Varying a nanobody against Ribonuclease PH

The target is Ribonuclease PH: MRPSRRAPDELRPVTLERGVVKYAEGSCLVKFGDTHVLVTATLEDRLPPWLKGQGRGWVTAEYGMLPRATSERTRREASAGKQSGRTVEIQRLIGRSLRTIINLEALGERQITVDCDVLQADGGTRTASITGAWVALADCVNWMKARNMVKANVLRDNVAAISCGIYNGTPVLDLDYAEDSEAQTDANFVMTGDGRIIEVQGTAEREPFTQDELLALMALAQKGIARLVDLQKLAVA

The starting nanobody is: QLQLVESGGGLVQAGGSMRLSCAASRNTTGLVMGWHRQAPGKQRELVAKIIKDLTVYADSVKGRFTISRDNTKNTVYLQMNSLKVEDTAVYYCAAQDRKRVETYWGQGTQVTVSS

Predicted structure:
């Protein structure tokens, strides 16, 4: 039995609450069980100089964790003077995942910056961040639509992400921290709303996994992401 | 285009029950379907919405109202129990497609709750 007592194909309780901050044009407080990420989407009417004049916009992402997001306090990266390699990797993943479903020409010469701040970490912070980031981005685009700044079709599709792993020989969906720390294999999947794959990350921690096991993990991820996409649609409708 | 037709409204005493129906002109599988209401002098507000087996309710109606759907009939229902005078409003059926540009609205049905 997995420590969380969930069925192998069962997500943690998921909530997606938008409109949670005063200033940002879009926002989402995403919860995958005890993993909580605050996501904001900030609209700017300016672009980096190298992108100006091309009739298209840009979307970028930043990622960080609060010092007490974990069981022990960690020092702020701003106080340490640099970002870790993991932080840089995660924020690049978020940015490229979002850009796959954005019509940058429809956005116009504007930039949206997505900031993901982990309030509480219990496994799956990158997947929760991507899933909540889509909601914050959609919330921001709706803000723009209400002001006649863009036409329809800025977002081509949904995007969501989920972890999977092999725990005591069983493929299981949506690892919490306890499960992730003991899993034989962990994987992360990023997919569009129509089920196309943006990213597959998989690592064996002890024994290598088989192709059949990878296919089983992918099938679980497809099921979980379809559910997350339904929740995203509900949150922004 | 998608047409939505509400029915089932009328006059009811406080504490009573009423069921609203919304018939859609075509299949709405995969769309977010919902009920909104507008009381006199107020802005239209969400009451409930549904996609597949997932539902969301406004806090003011949780535990009293139930949204459901019958995909074989392309119909969405709102079961309203323990009605209060403040539930008096025009109730509108809504459907939103995945592009999020097109929200389809019905014409509305009046619900009046008398004390």
């Amino acid at each position: 039995m997995r420590p969380s007592r969930r069925a192998p194909d069962e997500l943690r309780p998921v909530t997606l609450e938008r409109g949670v901050v005063k200033y940002a044009e879009g926002s989402c407080l995403v919860k995958f069980g005890d993993t909580h990420v605050l996501v904001t989407a900030t609209l700017e009417d300016r672009l980096p100089p190298w992108l100006k004049g091309q009739g298209r916009g840009w979307v970028t992402a930043e990622y960080g964790m609060l010092p007490r997001a974990t069981s022990e306090r960690t020092r702020r990266e701003a106080s340490a003077g640099k970002q870790s390699g993991r932080t840089v990797e995660i924020q690049r993943l978020i940015g490229r995942s979002l850009r796959t479903i954005i019509n940058l020409e429809a956005l116009g010469e504007r930039q949206i910056t997505v900031d993901c701040d982990v309030l509480q970490a219990d496994g799956g912070t990158r997947t929760a961040s991507i899933t909540g980031a889509w909601v914050a981005l959609a919330d921001c685009v709706n803000w723009m639509k209400a002001r006649n700044m863009v036409k329809a079709n800025v977002l081509r599709d949904n995007v969501a992400a989920i972890s999977c792993g092999i725990y005591n020989g069983t493929p299981v969906l949506d690892l919490d921290y306890a499960e992730d720390s003991e899993a034989q294999t962990d994987a992360n999947f990023v997919m569009t709303g129509d089920g196309r794959i943006i990213e597959v990350q998989g690592t064996a921690e002890r024994e290598p996994f088989t192709q059949d096991e990878l296919l089983a993990l992918m099938a679980l991820a497809q099921k979980g992401i379809a559910r997350l996409v339904d929740l995203q649609k509900l949150a922004v409708a | 285009q998608l047409q939505l037709v509400e029915s089932g409204g009328g006059l009811v005493q406080a504490g009573g029950s009423m069921r609203l129906s919304c018939a859609a002109s075509r299949n709405t599988t995969g769309l977010v379907m919902g009920w909104h209401r507008q009381a006199p002098g107020k802005q239209r507000e969400l009451v409930a919405k549904i996609i597949k087996d997932l539902t969301v309710y406004a806090d003011s109606v949780k535990g009293r109202f139930t949204i459901s759907r019958d995909n074989t009939k392309n119909t969405v229902y709102l079961q309203m129990n323990s009605l209060k005078v403040e539930d008096t409003a025009v109730y509108y059926c809504a459907a939103q497609d995945r592009k999020r540009v097109e929200t389809y609205w019905g014409q509305g049905t009046q619900v009046t709750v008398s004390s």

All structures and binding effects described here are computed predictions, and none has been measured.

The first trial puts leucine in place of Lys99 in the nanobody's CDR3 loop (numbering is sequential along each chain). The mutation is predicted to boost binding greatly. Lysine only grazes the target's Asn153, whereas leucine makes a backbone hydrogen bond to it and rests against the target's Leu155 and Asp157. The binder's Arg98 also gains contact with target Val236. A nonpolar side chain seems to suit this target loop better than a charged one, and Leu99 enters the baseline, the best design so far.

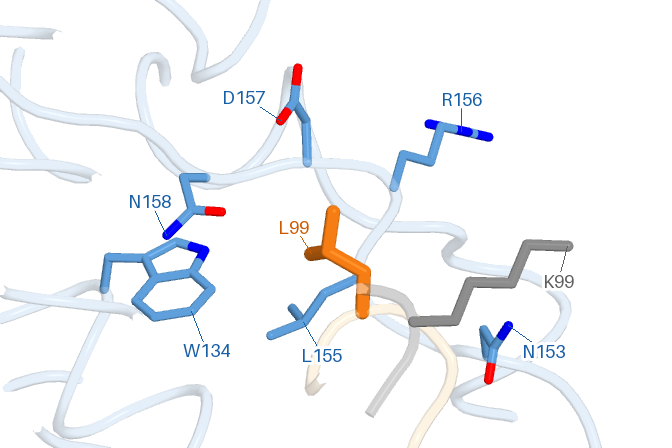
Leucine in place of Lys99 near target Asn153, Leu155 and Asp157, with the old side chain gray, the new one orange and target residues blue. Only one of the repeated predictions is pictured each time, with dashes for its possible hydrogen bonds; the text goes by what most predictions agree on, which may be fewer bonds.

The second trial, tyrosine in place of Leu54 in CDR2, is expected to reduce affinity. Both side chains lie against Arg227, Asp230 and Leu231 on a target helix, but with tyrosine present, the binder's neighboring Asp53 loses its salt bridge to Arg227. The larger ring may disturb that charge pair. Leu54 stays.

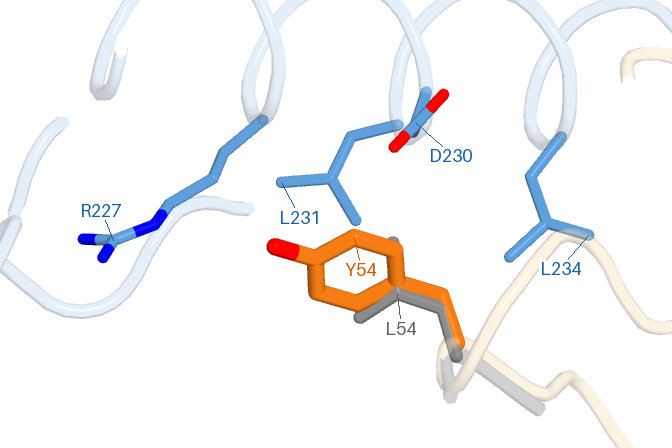
Tyrosine in place of Leu54, beside target Arg227, Asp230 and Leu231.

With tryptophan in place of Val32 in CDR1, the nanobody of the third trial is predicted to bind far more weakly. Valine nestles against the target's Lys233, Leu234 and Ala237. The variant cannot be placed reliably on the target, so its contacts are unknown, though a bulky indole plausibly does not fit where valine does. The baseline keeps Val32.

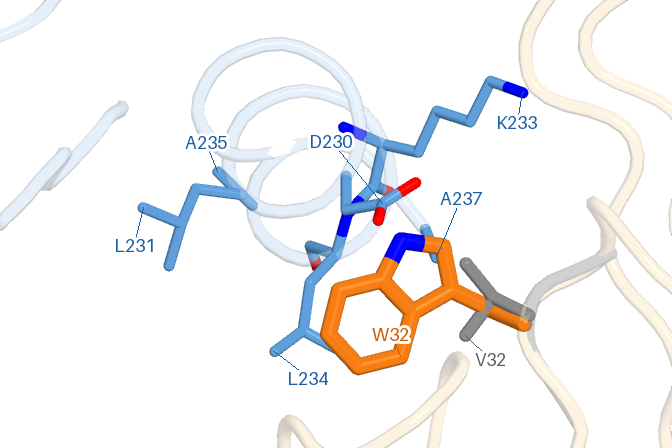
Tryptophan in place of Val32, overlaid on the earlier design's pose near target Lys233, Leu234 and Ala237.

The fourth trial puts phenylalanine in place of Leu99, which is computed to be unfavorable. The backbone hydrogen bond to target Asn153 and the contact with Asp157 survive, but the ring leans on Arg156 instead of Leu155. Giving up a nonpolar leucine partner may be the cost, and the mutation is dropped.

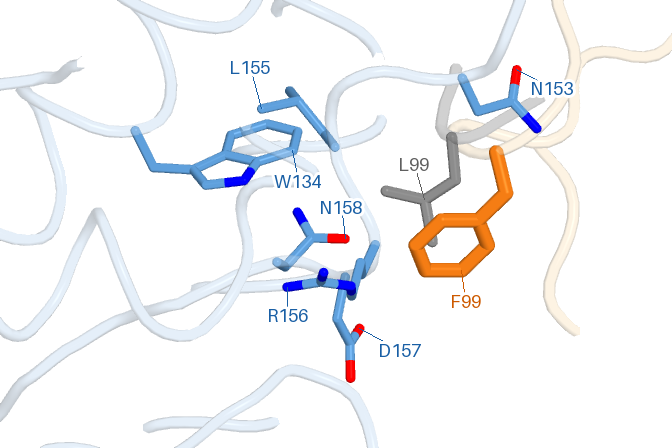
Phenylalanine in place of Leu99, with target Asn153, Leu155, Arg156 and Asp157.

The fifth trial, tryptophan in place of Leu99, is predicted to diminish binding. Tryptophan still touches the target's Leu155 and reaches Asn158 and Lys233, but it loses both the Asp157 contact and the backbone hydrogen bond to Asn153. With both aromatics falling short, shape appears to matter here as well as hydrophobicity. Leu99 remains.

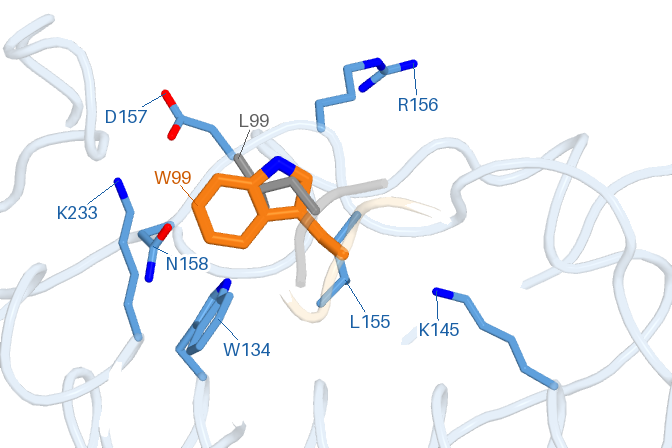
Tryptophan in place of Leu99, among target Leu155, Asp157, Asn158 and Lys233.

The sixth trial makes two CDR3 mutations, lysine in place of Arg100 and leucine in place of Val101. Together they are expected to enhance affinity. The contacts do not show why: position 100 brushes the target's Asn153 before and after, and position 101 stays against the target's Lys145. Neither mutation can be credited alone, and both join the baseline.

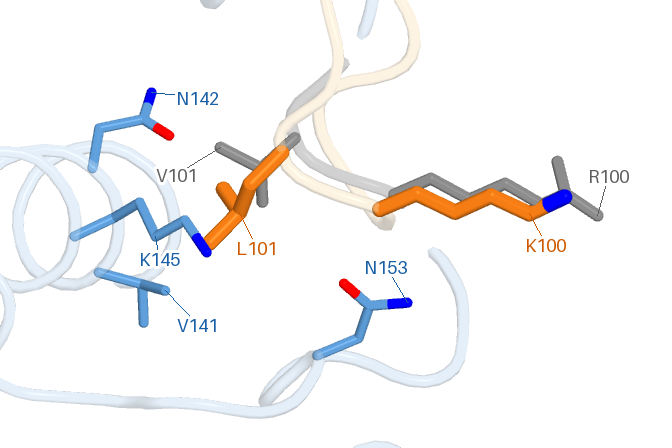
Lysine in place of Arg100 and leucine in place of Val101, near target Lys145 and Asn153.

In the seventh trial, tyrosine in place of Asp53 in CDR2 is computed to be strongly unfavorable. Aspartate forms a salt bridge with the target's Arg227, while tyrosine hardly reaches that residue. A neutral ring cannot offer arginine the opposite charge that a carboxylate does, which probably accounts for the loss. Asp53 is retained.

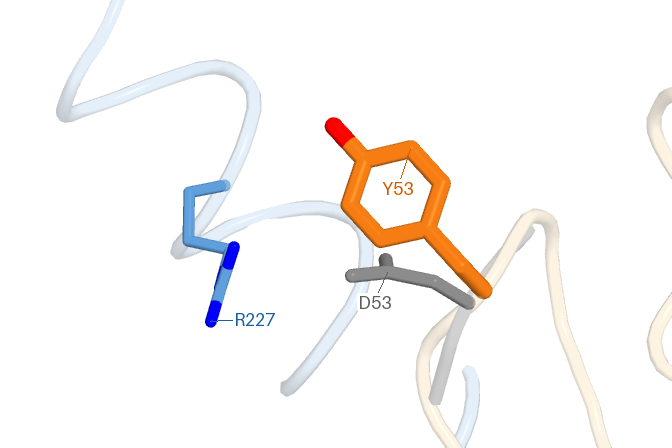
Tyrosine in place of Asp53, next to target Arg227.

The eighth trial combines leucine in place of Asp53 with valine in place of Leu101, and this variant is predicted to bind much more weakly. In the baseline, Asp53 pairs with target Arg227 and Leu101 lies against target Lys145. The variant yields no dependable arrangement to compare. Removing the charge is a likely cause, given the seventh trial, but the return to valine may contribute too. Neither mutation is kept.

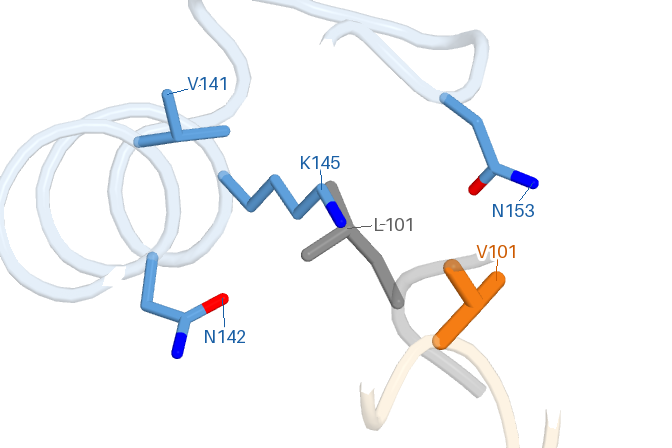
Valine in place of Leu101, near target Val141, Asn142 and Lys145.

For the ninth trial, the mutation is asparagine in place of Leu54, and it is expected to reduce affinity. Asparagine hydrogen bonds to the target's Arg227 and still meets Leu231, but contact with Asp230 disappears, as does the salt bridge from the binder's Asp53 to Arg227. The new hydrogen bond seems a poor trade for these, so the baseline is unchanged.

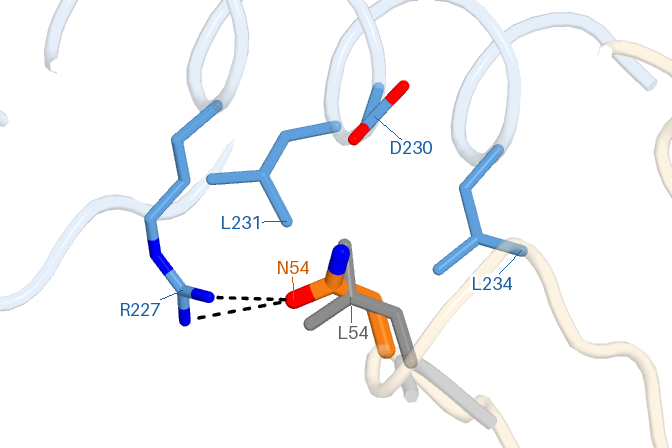
Asparagine in place of Leu54, with target Arg227, Asp230 and Leu231.

The tenth trial puts valine in place of Arg98 in CDR3 and is predicted to boost binding. Arginine touches the target's Val236 and hydrogen bonds to its backbone. Valine gives up that bond but sits against Lys233, Val236 and Ala237, where the target helix ends. A compact nonpolar group may fit this spot more snugly, and removing a positive charge near Lys233 could also help. Val98 is carried forward.

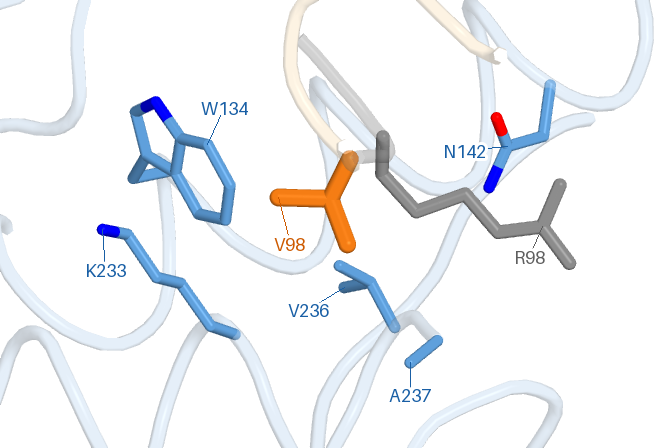
Valine in place of Arg98, beside target Lys233, Val236 and Ala237.

Glutamine in place of Leu101, the eleventh trial, is computed to be roughly neutral. Glutamine keeps the contact with target Lys145, adds a backbone hydrogen bond to it, and hydrogen bonds to target Asn142. Polar groups must shed water to form such bonds, which may cancel the benefit. The baseline holds on to Leu101.

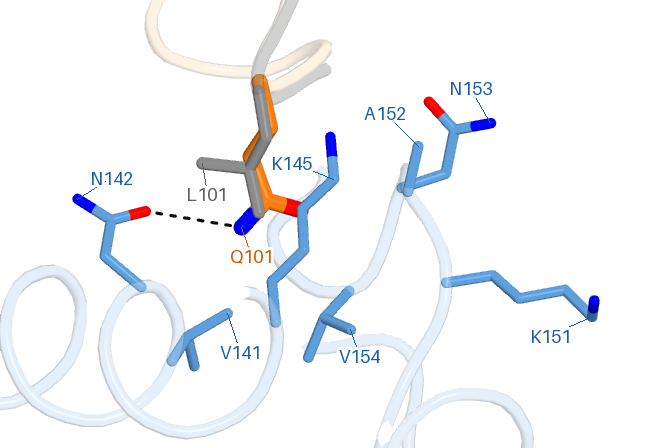
Glutamine in place of Leu101, with target Asn142 and Lys145.

The twelfth trial puts serine in place of Lys49 and aspartate in place of Leu54, both in CDR2. The pair is predicted to diminish binding. Lys49 lies along the target's Leu234 and hydrogen bonds to the backbone of Leu234 and Ala237, while the short serine only skims Leu234. Asp54 forms a salt bridge with target Arg227, but it lacks leucine's contact with Asp230, and the binder's Asp53 loses its own bridge. Either mutation could be responsible, and both are set aside.

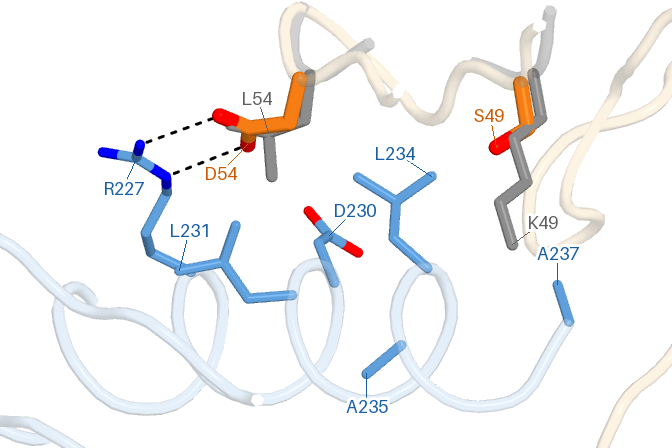
Serine in place of Lys49 and aspartate in place of Leu54, along target Arg227, Leu231, Leu234 and Ala237.

With arginine in place of Ile51 in CDR2 and histidine in place of Lys100 in CDR3, the thirteenth trial's design is predicted to bind more weakly. Isoleucine covers the target's Asp230, Lys233 and Leu234. Arginine gains a salt bridge to Asp230 but no longer packs against Lys233, and it brings a like charge close to that lysine. Meanwhile, Lys100's contact with target Asn153 gives way to glancing touches on Lys145, Ala152 and Asn153. Repulsion and looser packing may both play a part, and neither mutation is adopted.

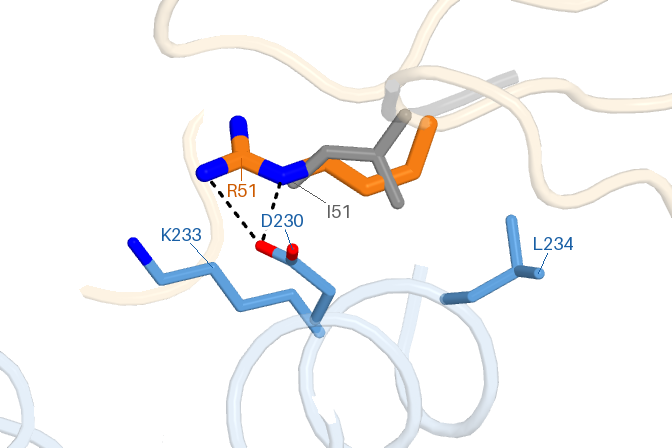
Arginine in place of Ile51, near target Asp230, Lys233 and Leu234.

The fourteenth trial pairs isoleucine in place of Val56 in CDR2 with asparagine in place of Leu99, a combination computed to be unfavorable. Position 56 meets the target's Leu234 either way. Asn99 makes a backbone hydrogen bond to target Asn153 but loses leucine's packing against Leu155 and Asp157. That loss looks the likelier cause, although the two mutations are not tested separately. The baseline stands.

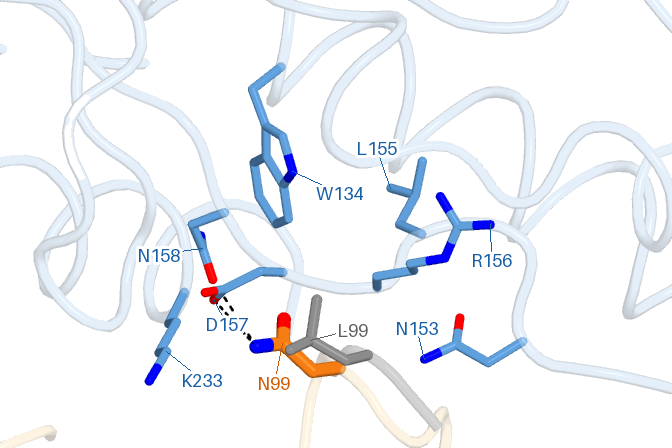
Asparagine in place of Leu99, with target Asn153, Leu155 and Asp157.

The best design overall carries Val98, Leu99, Lys100 and Leu101, and it is predicted to bind far more tightly than the start, with a confidently modelled interface. Its sequence is: QLQLVESGGGLVQAGGSMRLSCAASRNTTGLVMGWHRQAPGKQRELVAKIIKDLTVYADSVKGRFTISRDNTKNTVYLQMNSLKVEDTAVYYCAAQDVLKLETYWGQGTQVTVSS

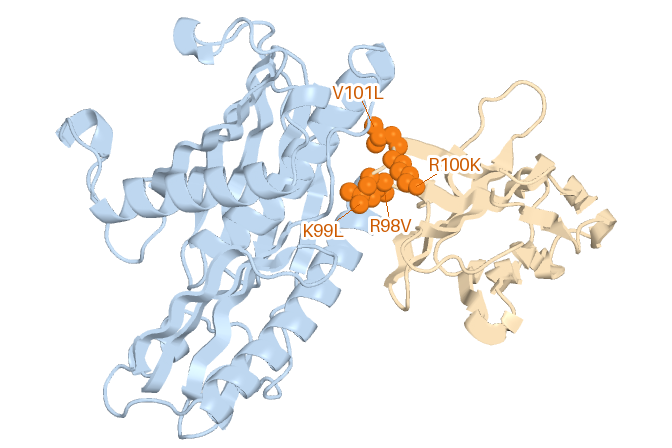
The whole final complex, with the target pale blue, the binder pale orange and the side chains that differ from the start as orange spheres.

The predictions favor a binder that holds two parts of this target. Along the target's stretch from Arg227 to Ala237, they favor modest aliphatic side chains, supplied by the binder's Val32, Ile51, Leu54, Val56 and Val98. Charged binder residues complete that patch: Asp53 pairs with target Arg227, Lys52 pairs with target Asp230, and Lys49 reaches the backbone at the helix's end. At the target loop around Leu155, leucine is the preferred residue among those tried at binder position 99. Lys100 and Leu101 are favored as a pair, though position 101 accepts glutamine about as well.

The predictions argue against aromatic bulk at binder positions 32, 54 and 99, against lysine at 99, and against mutations that remove or disturb the Asp53 salt bridge. A new hydrogen bond or charge pair is not expected to enhance affinity here if it comes at the cost of existing packing.